# Substitutions in a minibinder against a LysM domain-containing protein

The target was a LysM domain-containing protein from Lachnospiraceae.

Target sequence: MVESIIYTVQEGDTLWKVAEKYFGSGIYWEQIYQDNLTTISNPDRIYAGQVIVINLTSINNQEEERDPNLTYYTVKPGDSLWRIALQFYGNGRYWRKINQANDNIPDPKYIYEGQVIIIPDI

Starting binder sequence: SKKKEEKERRERRISVLKNEIRILESKLSKLASGPKSKRAKNRFALYTLMLKAAKKALKKEEAKQ

Here is the predicted structure of the unmutated complex.
């Protein structure tokens, strides 16, 4: 089930402002762009009168940014999943639990500074 | 050589980043078209944050070429 709005762009709008209005934060502007790739050729330039789709799957989430029961960690220089597991669990061998919780990571040897990862409860 | 090894490591990091971006975009697309639940909404916000971080990292790596 998909909830959406057909929105007519107003003078002075940007995708950032529209995201702010419907999702509570401008950082979701890329989601709007991705949902309208057939009509928006340049995400920095939308026009008054342009008709776009706003996917409301997140409208009830404007105040819900992340699951409050999850521990998130931002990777620092020199980190590995082994070192992070040692830090959080006292034993580096639990790195596999971190890898399993982060199935978006294609290769656990190549994590990078600034990467956001989930630290699961074990 | 050091120069060749550094180039190869950078290319591998770029490939891995592109793959992560593809995975995250697929996950976001599936969430956008699927059932609306609290878990799905939380995952959407999380993957959006992760996607932004991956794209930033990719841009930095590509600028070094």
């Amino acid at each position: 089930m998909v909830e959406s709005i057909i929105y007519t762009v107003q003078e002075g709008d940007t995708l950032w402002k529209v995201a702010e209005k419907y999702f509570g934060s401008g950082i979701y502007w890329e989601q709007i762009y991705q949902d309208n790739l057939t009509t928006i050729s340049n995400p920095d330039r939308i026009y008054a009168g342009q008709v776009i789709v706003i996917n409301l799957t997140s409208i009830n989430n404007q105040e819900e940014e992340r699951d409050p029961n999850l521990t998130y960690y931002t990777v620092k220089p020199g980190d590995s999943l082994w070192r992070i597991a040692l830090q959080f669990y006292g034993n580096g061998r639990y790195w596999r639990k971190i890898n399993q919780a982060n199935d978006n990571i294609p290769d656990p040897k190549y994590i990078y500074e600034g990467q956001v990862i989930i630290i699961p409860d074990i | 050589s050091k120069k060749k090894e550094e180039k190869e490591r950078r290319e591998r990091r770029i490939s891995v980043l592109k793959n992560e971006i593809r995975i995250l975009e697929s996950k976001l697309s599936k969430l956008a078209s699927g059932p609306k639940s609290k878990r799905a909404k939380n995952r959407f916000a999380l993957y959006t944050l992760m996607l932004k971080a991956a794209k930033k990292a990719l841009k930095k790596e590509e600028a070094k070429q």

All structures and binding effects described here were computed, and would need to be confirmed by experiment.

## The helix faces near target Tyr110 and Tyr112

The first variant changed binder Glu20 to Val in helix 1 and Ala57 to Trp in helix 2, and its predicted affinity fell far below that of the starting design. Glu20 had hydrogen-bonded to target Asn104, Tyr112 and Gln115, while Ala57 had rested against Tyr112. Valine cannot make those bonds, and tryptophan may have crowded the tyrosine, but no reliable binding mode emerged to distinguish these explanations.

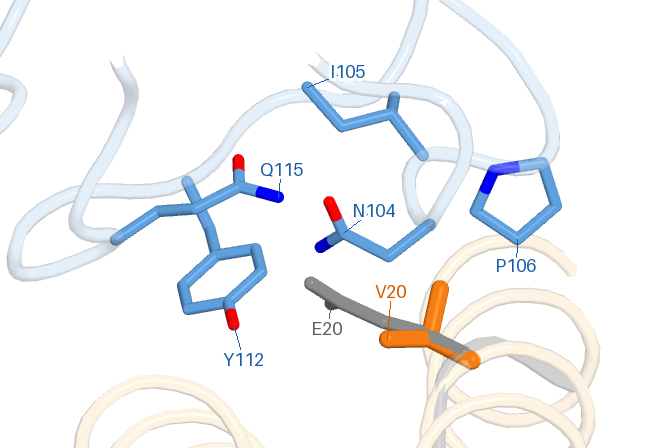
Binder Glu20 to Val, overlaid on the earlier pose, with the old side chain gray, the new one orange, and target Asn104, Pro106, Tyr112 and Gln115 blue. In every panel, a dashed line is a polar contact in that particular model; the text counts only contacts that most of the models share.

The variant with binder Ala53 to Ile and Ala54 to Ser was dropped, as it was predicted to bind far worse. Both helix 2 alanines had grazed target Tyr112, and Ala53 also Gly114. The variant could not be placed with confidence, perhaps because this surface left little room for larger side chains.

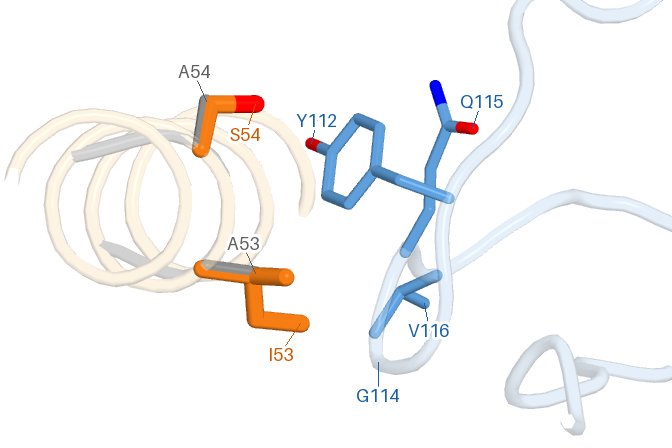
Binder Ala53 to Ile and Ala54 to Ser, overlaid on the earlier pose beside target Tyr112, Gly114, Gln115 and Val116.

Changing Val16 to Phe left the binder with much weaker predicted binding. This helix 1 valine had fitted against target Pro106, Asp107 and Tyr110. No convincing complex formed with phenylalanine, suggesting that the site suited a compact hydrophobic group better than an aromatic ring.

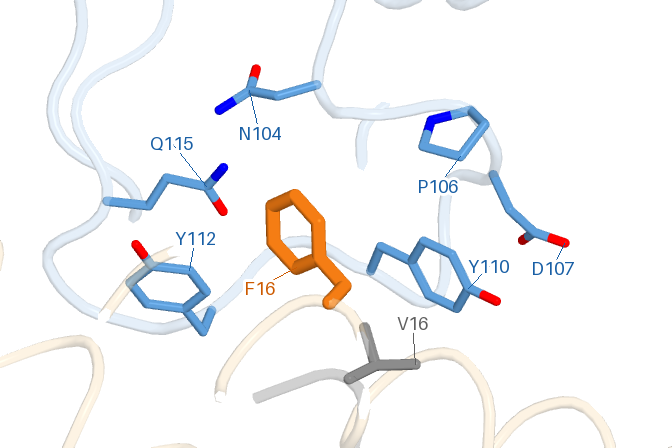
Binder Val16 to Phe, with target Pro106, Asp107, Tyr110 and Tyr112.

Together, Arg13 to Asn and Lys41 to Arg made the binder bind better in the prediction, and both were carried forward. In helix 1, Arg13 had lain against target Tyr110, which the shorter asparagine only brushed. Position 41, in helix 2, had no persistent target contact with either side chain. The binder shifted, and its Met50 lost contact with target Ile118. These contacts did not explain the gain, and neither substitution could be credited alone.

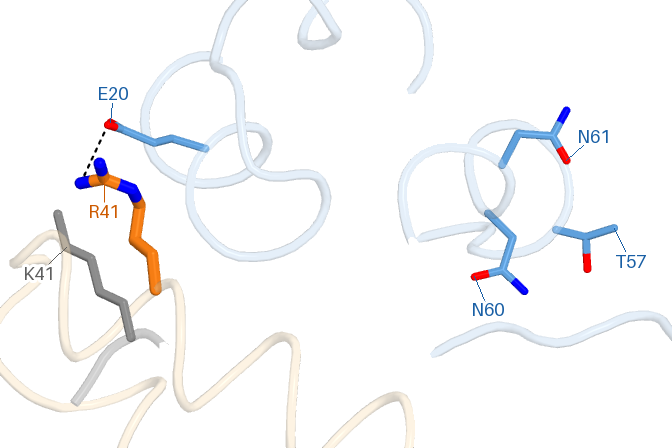
Binder Lys41 to Arg, with the target's Glu20, Thr57, Asn60 and Asn61.

## The target strands and the loop around Pro106

With binder Leu46 to Ile and Met50 to Gly, computed affinity was greatly diminished relative to the best design so far. In helix 2, Leu46 had met Tyr72 and Ile118 on the target's strands, and Met50 had covered Val116. No dependable pose remained. Glycine removes a hydrophobic side chain and tends to destabilize helices, while isoleucine branches closer to the backbone than leucine, so either could have contributed.

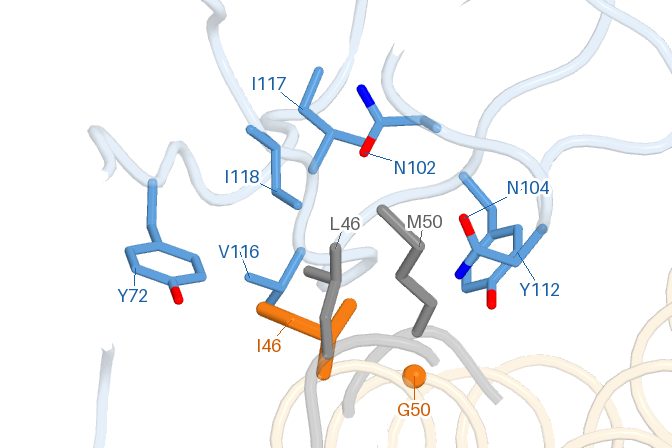
Binder Leu46 to Ile and Met50 to Gly, with target Tyr72, Val116, Ile117 and Ile118.

The variant combining binder Asn19 to Trp with Met50 to Ile was set aside, with far worse predicted binding. Trp19 kept the contact with target Pro106, and Ile50 touched Asn104 as well as Val116. Other contacts appeared, including a hydrogen bond from binder Tyr47 to target Asp103, but binder Val16 lost target Pro106 and binder Asn42 lost target Asp67. The new side chains may have disturbed their neighbours' fit by more than the added contacts could repay.

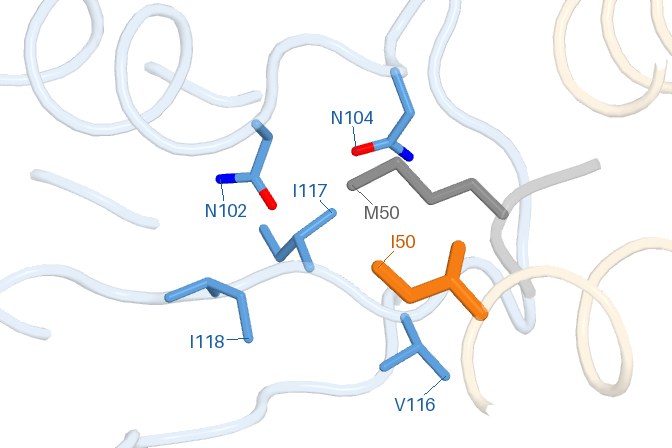
Binder Met50 to Ile, with target Asn104, Val116, Ile117 and Ile118.

Val16 to Phe, now applied to the design carrying Asn13 and Arg41, gave what was predicted to be a far weaker binder. Valine had contacted target Pro106 and Tyr110, and phenylalanine again yielded no trustworthy placement. The same result in two backgrounds supported the inference that space here was limited.

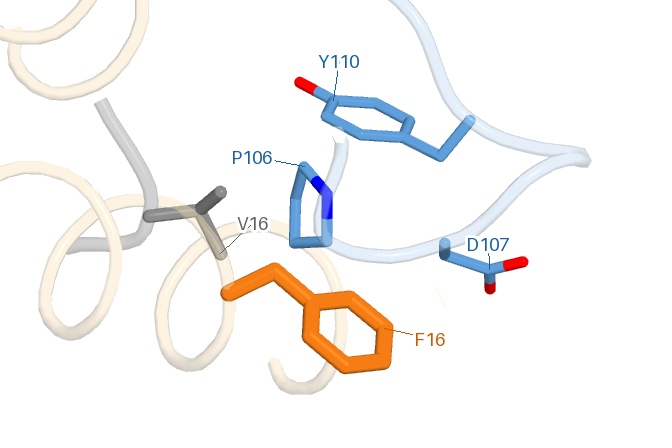
Binder Val16 to Phe, with target Pro106, Asp107 and Tyr110.

Substituting Glu20 to Asp made the binder's modelled binding much worse. Glutamate had lain against target Pro106 and Tyr112 while hydrogen-bonding to Asn104, Tyr112 and Gln115, whereas aspartate gave no well-defined complex. Because aspartate keeps the charge but is one methylene shorter, reach appeared to matter at this position.

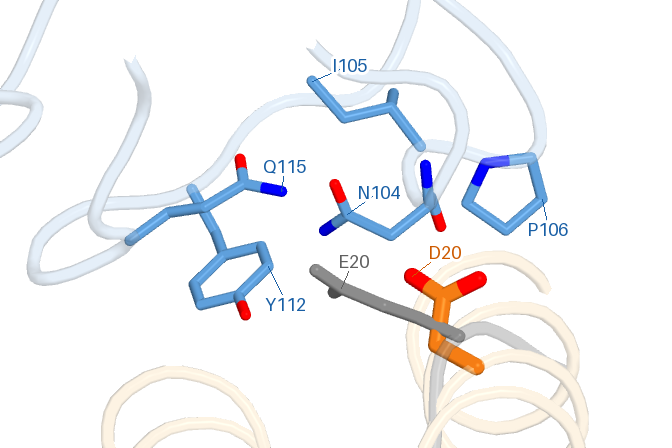
Binder Glu20 to Asp, overlaid on the earlier pose beside target Asn104, Pro106, Tyr112 and Gln115.

For binder Ala32 to Gln with Leu46 to Val, predicted affinity dropped sharply. Position 32, in helix 1, made no lasting target contact before or after. Val46 still met target Tyr72 and Ile118 and added Leu70, but the pose changed: binder Asn19 and Glu20 lost target Pro106, and binder Asn42 lost target Asp67. The shorter valine may have reached the strands at the expense of contacts elsewhere, although its effect was not isolated.

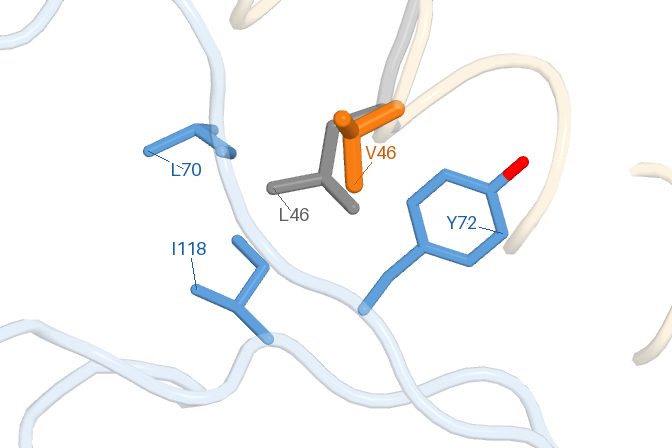
Binder Leu46 to Val, with the old binder overlaid on the new pose beside target Leu70, Tyr72 and Ile118.

The binder Arg41 to Gln variant was discarded because it was expected to bind worse. Neither residue held a steady contact with the target, yet the binder moved. Its Met50 regained target Ile118, while its Lys52 lost a salt bridge to target Glu63 and its Asn42 parted from target Asp67. Arginine may therefore have helped indirectly, through longer-range electrostatics or the positioning of helix 2.

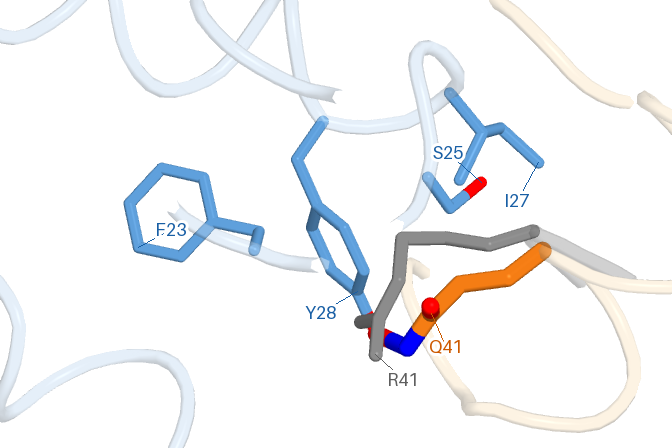
Binder Arg41 to Gln, with the old binder overlaid on the new pose beside target Phe23, Ser25, Ile27 and Tyr28.

Asn19 to Ala left the binder with stronger predicted binding, and this variant became the best design so far. Alanine sat against target Pro106 as asparagine had, with no contacts changing elsewhere. A methyl group plausibly suited the nonpolar proline ring better than an amide, and alanine's preference for helices may also have steadied helix 1.

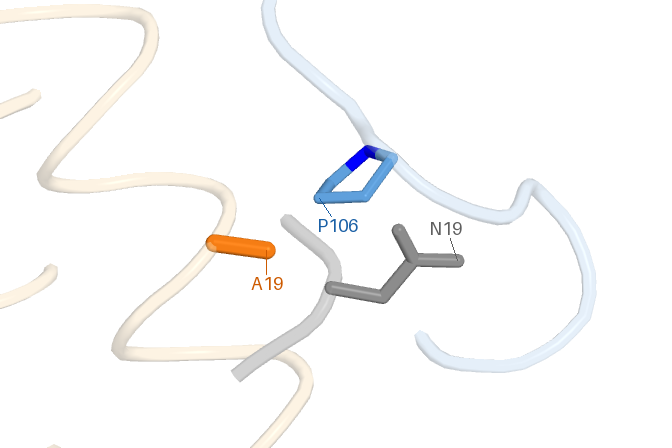
Binder Asn19 to Ala, with target Pro106.

Pairing Glu20 to Trp with Met50 to Leu made the binder bind far worse in the model. Glu20 had supplied its hydrogen bonds, and Met50 had lain along target Val116 and Ile117. The variant had no credible bound arrangement. Replacing the carboxylate with a bulky indole was a likely cause, although a contribution from leucine could not be excluded.

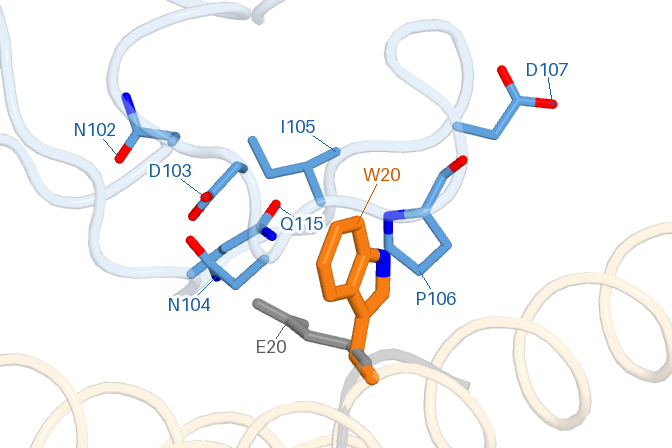
Binder Glu20 to Trp, overlaid on the earlier pose beside target Asp103, Asn104, Pro106 and Gln115.

With binder Glu20 to Asn and Ala53 to Asn, computed affinity was far below that of the best design so far. Asn20 hydrogen-bonded to target Tyr112 and the backbone of Asn104, but lacked the bond to Gln115. Asn53 bonded to the backbone of target Gly114 and rested on Val116, both of which alanine had only skimmed. Binder Val16 also lost target Pro106. The new hydrogen bonds apparently could not replace the glutamate network, or did not offset the cost of burying polar amides.

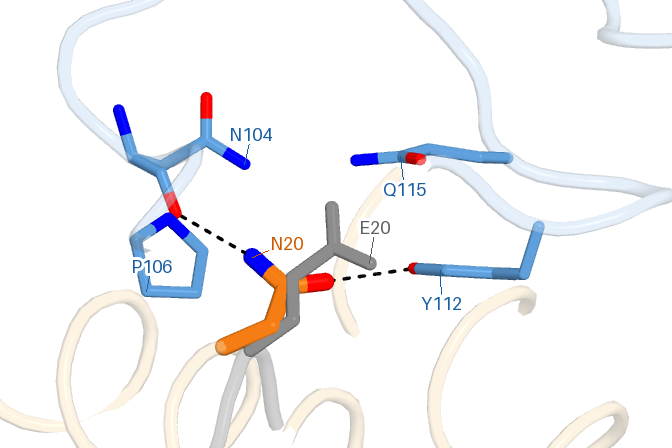
Binder Glu20 to Asn, with target Asn104, Pro106, Tyr112 and Gln115.

## Helix 1 and the margins of the interface

The binder Leu17 to Ala variant was kept, as it was predicted to bind better. Alanine preserved the contact with target Tyr112, which binder Asn13 and Val16 now also reached, and binder Glu20 settled against target Gln115. In exchange, binder Val16 lost target Pro106 and binder Met50 lost target Val116. The smaller side chain seemed to let helix 1 fit more closely around the tyrosine.

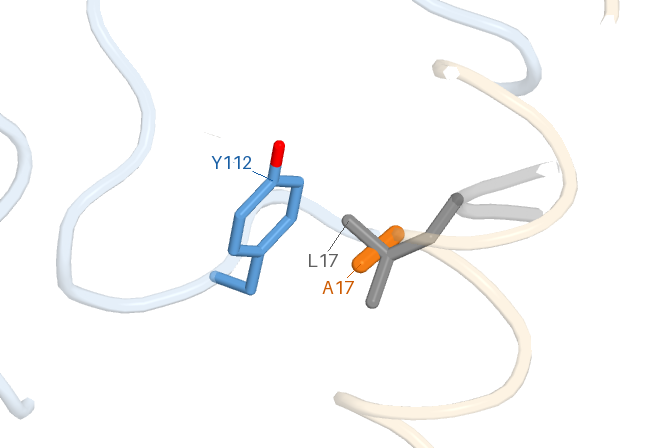
Binder Leu17 to Ala, with target Tyr112.

Changing Arg12 to Tyr left a binder expected to be much weaker. Arginine had leaned on target Tyr110, and with tyrosine the complex could not be modelled reliably. A flexible, positively charged side chain may have matched that aromatic ring better than a second, neutral ring did.

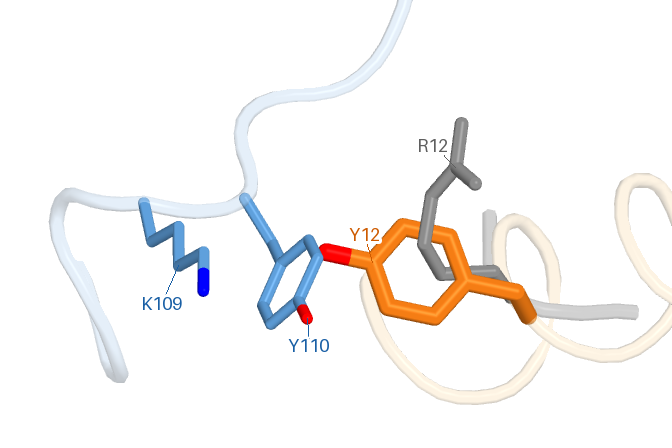
Binder Arg12 to Tyr, overlaid on the earlier pose beside target Lys109 and Tyr110.

Binder Ala32 to Val with Lys52 to Arg made no appreciable difference to predicted binding, and the pair was not adopted. In the best design so far, Ala32 touched target Trp16 and Lys52 touched target Glu63. Neither replacement maintained a contact, which suggested that these interactions contributed little.

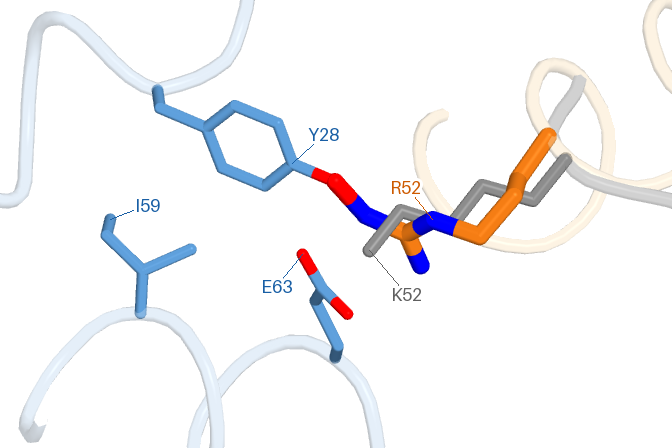
Binder Lys52 to Arg, with target Tyr28, Ile59 and Glu63.

After the substitution of binder Leu24 to Tyr, predicted affinity fell steeply. This helix 1 leucine had rested against target Asn104, and the variant found no clear binding mode. The longer, rigid ring may have crowded a loop that also engaged binder Glu20, Ile23 and Lys27.

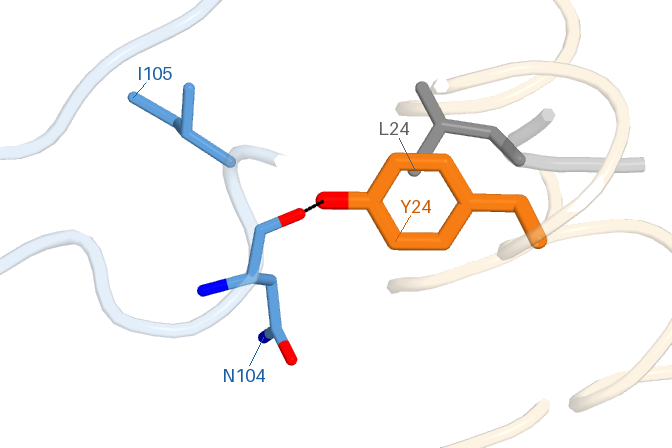
Binder Leu24 to Tyr, with target Asn104 and Ile105.

## The interface as a whole

The best design overall carried Arg13 to Asn, Leu17 to Ala, Asn19 to Ala and Lys41 to Arg. It was predicted to bind far better than the starting design, with a confidently modelled interface.

Final binder sequence: SKKKEEKERRERNISVAKAEIRILESKLSKLASGPKSKRARNRFALYTLMLKAAKKALKKEEAKQ

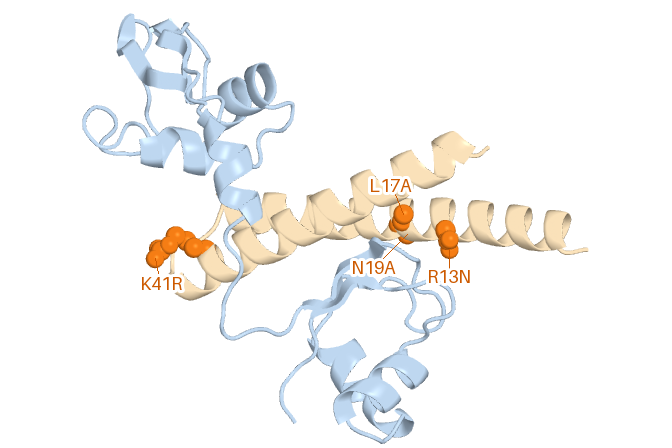
The final complex, with the target pale blue, the binder pale orange and the side chains that differ from the start shown as orange spheres.

The predictions favored a binder centred on glutamate at position 20, long enough to hydrogen-bond to target Asn104, Tyr112 and Gln115. Around it, helix 1 did best with arginine at 12 against target Tyr110, a compact valine at 16 against Tyr110 and Tyr112, and leucine at 24 against Asn104. Alanine was preferred at binder positions 17 and 19, facing target Tyr112 and Pro106 respectively. Binder Lys27 formed a salt bridge with target Asp103, but was never varied.

On helix 2, the favored design set hydrophobic Leu46, Leu49 and Met50 against the target strands bearing Tyr72 and Val116 to Ile118, and kept alanine at binder positions 53, 54 and 57. This evidence was less direct, since Leu49 was untested and the others changed only in pairs. Arginine was preferred to glutamine at binder position 41 despite having no steady partner.

The predictions argued against aromatic residues at binder positions 12, 16 and 24, and against shortening or replacing Glu20. They also gave no reason to pursue extra contacts for their own sake: both improvements that could be traced to a single substitution came from making a side chain smaller.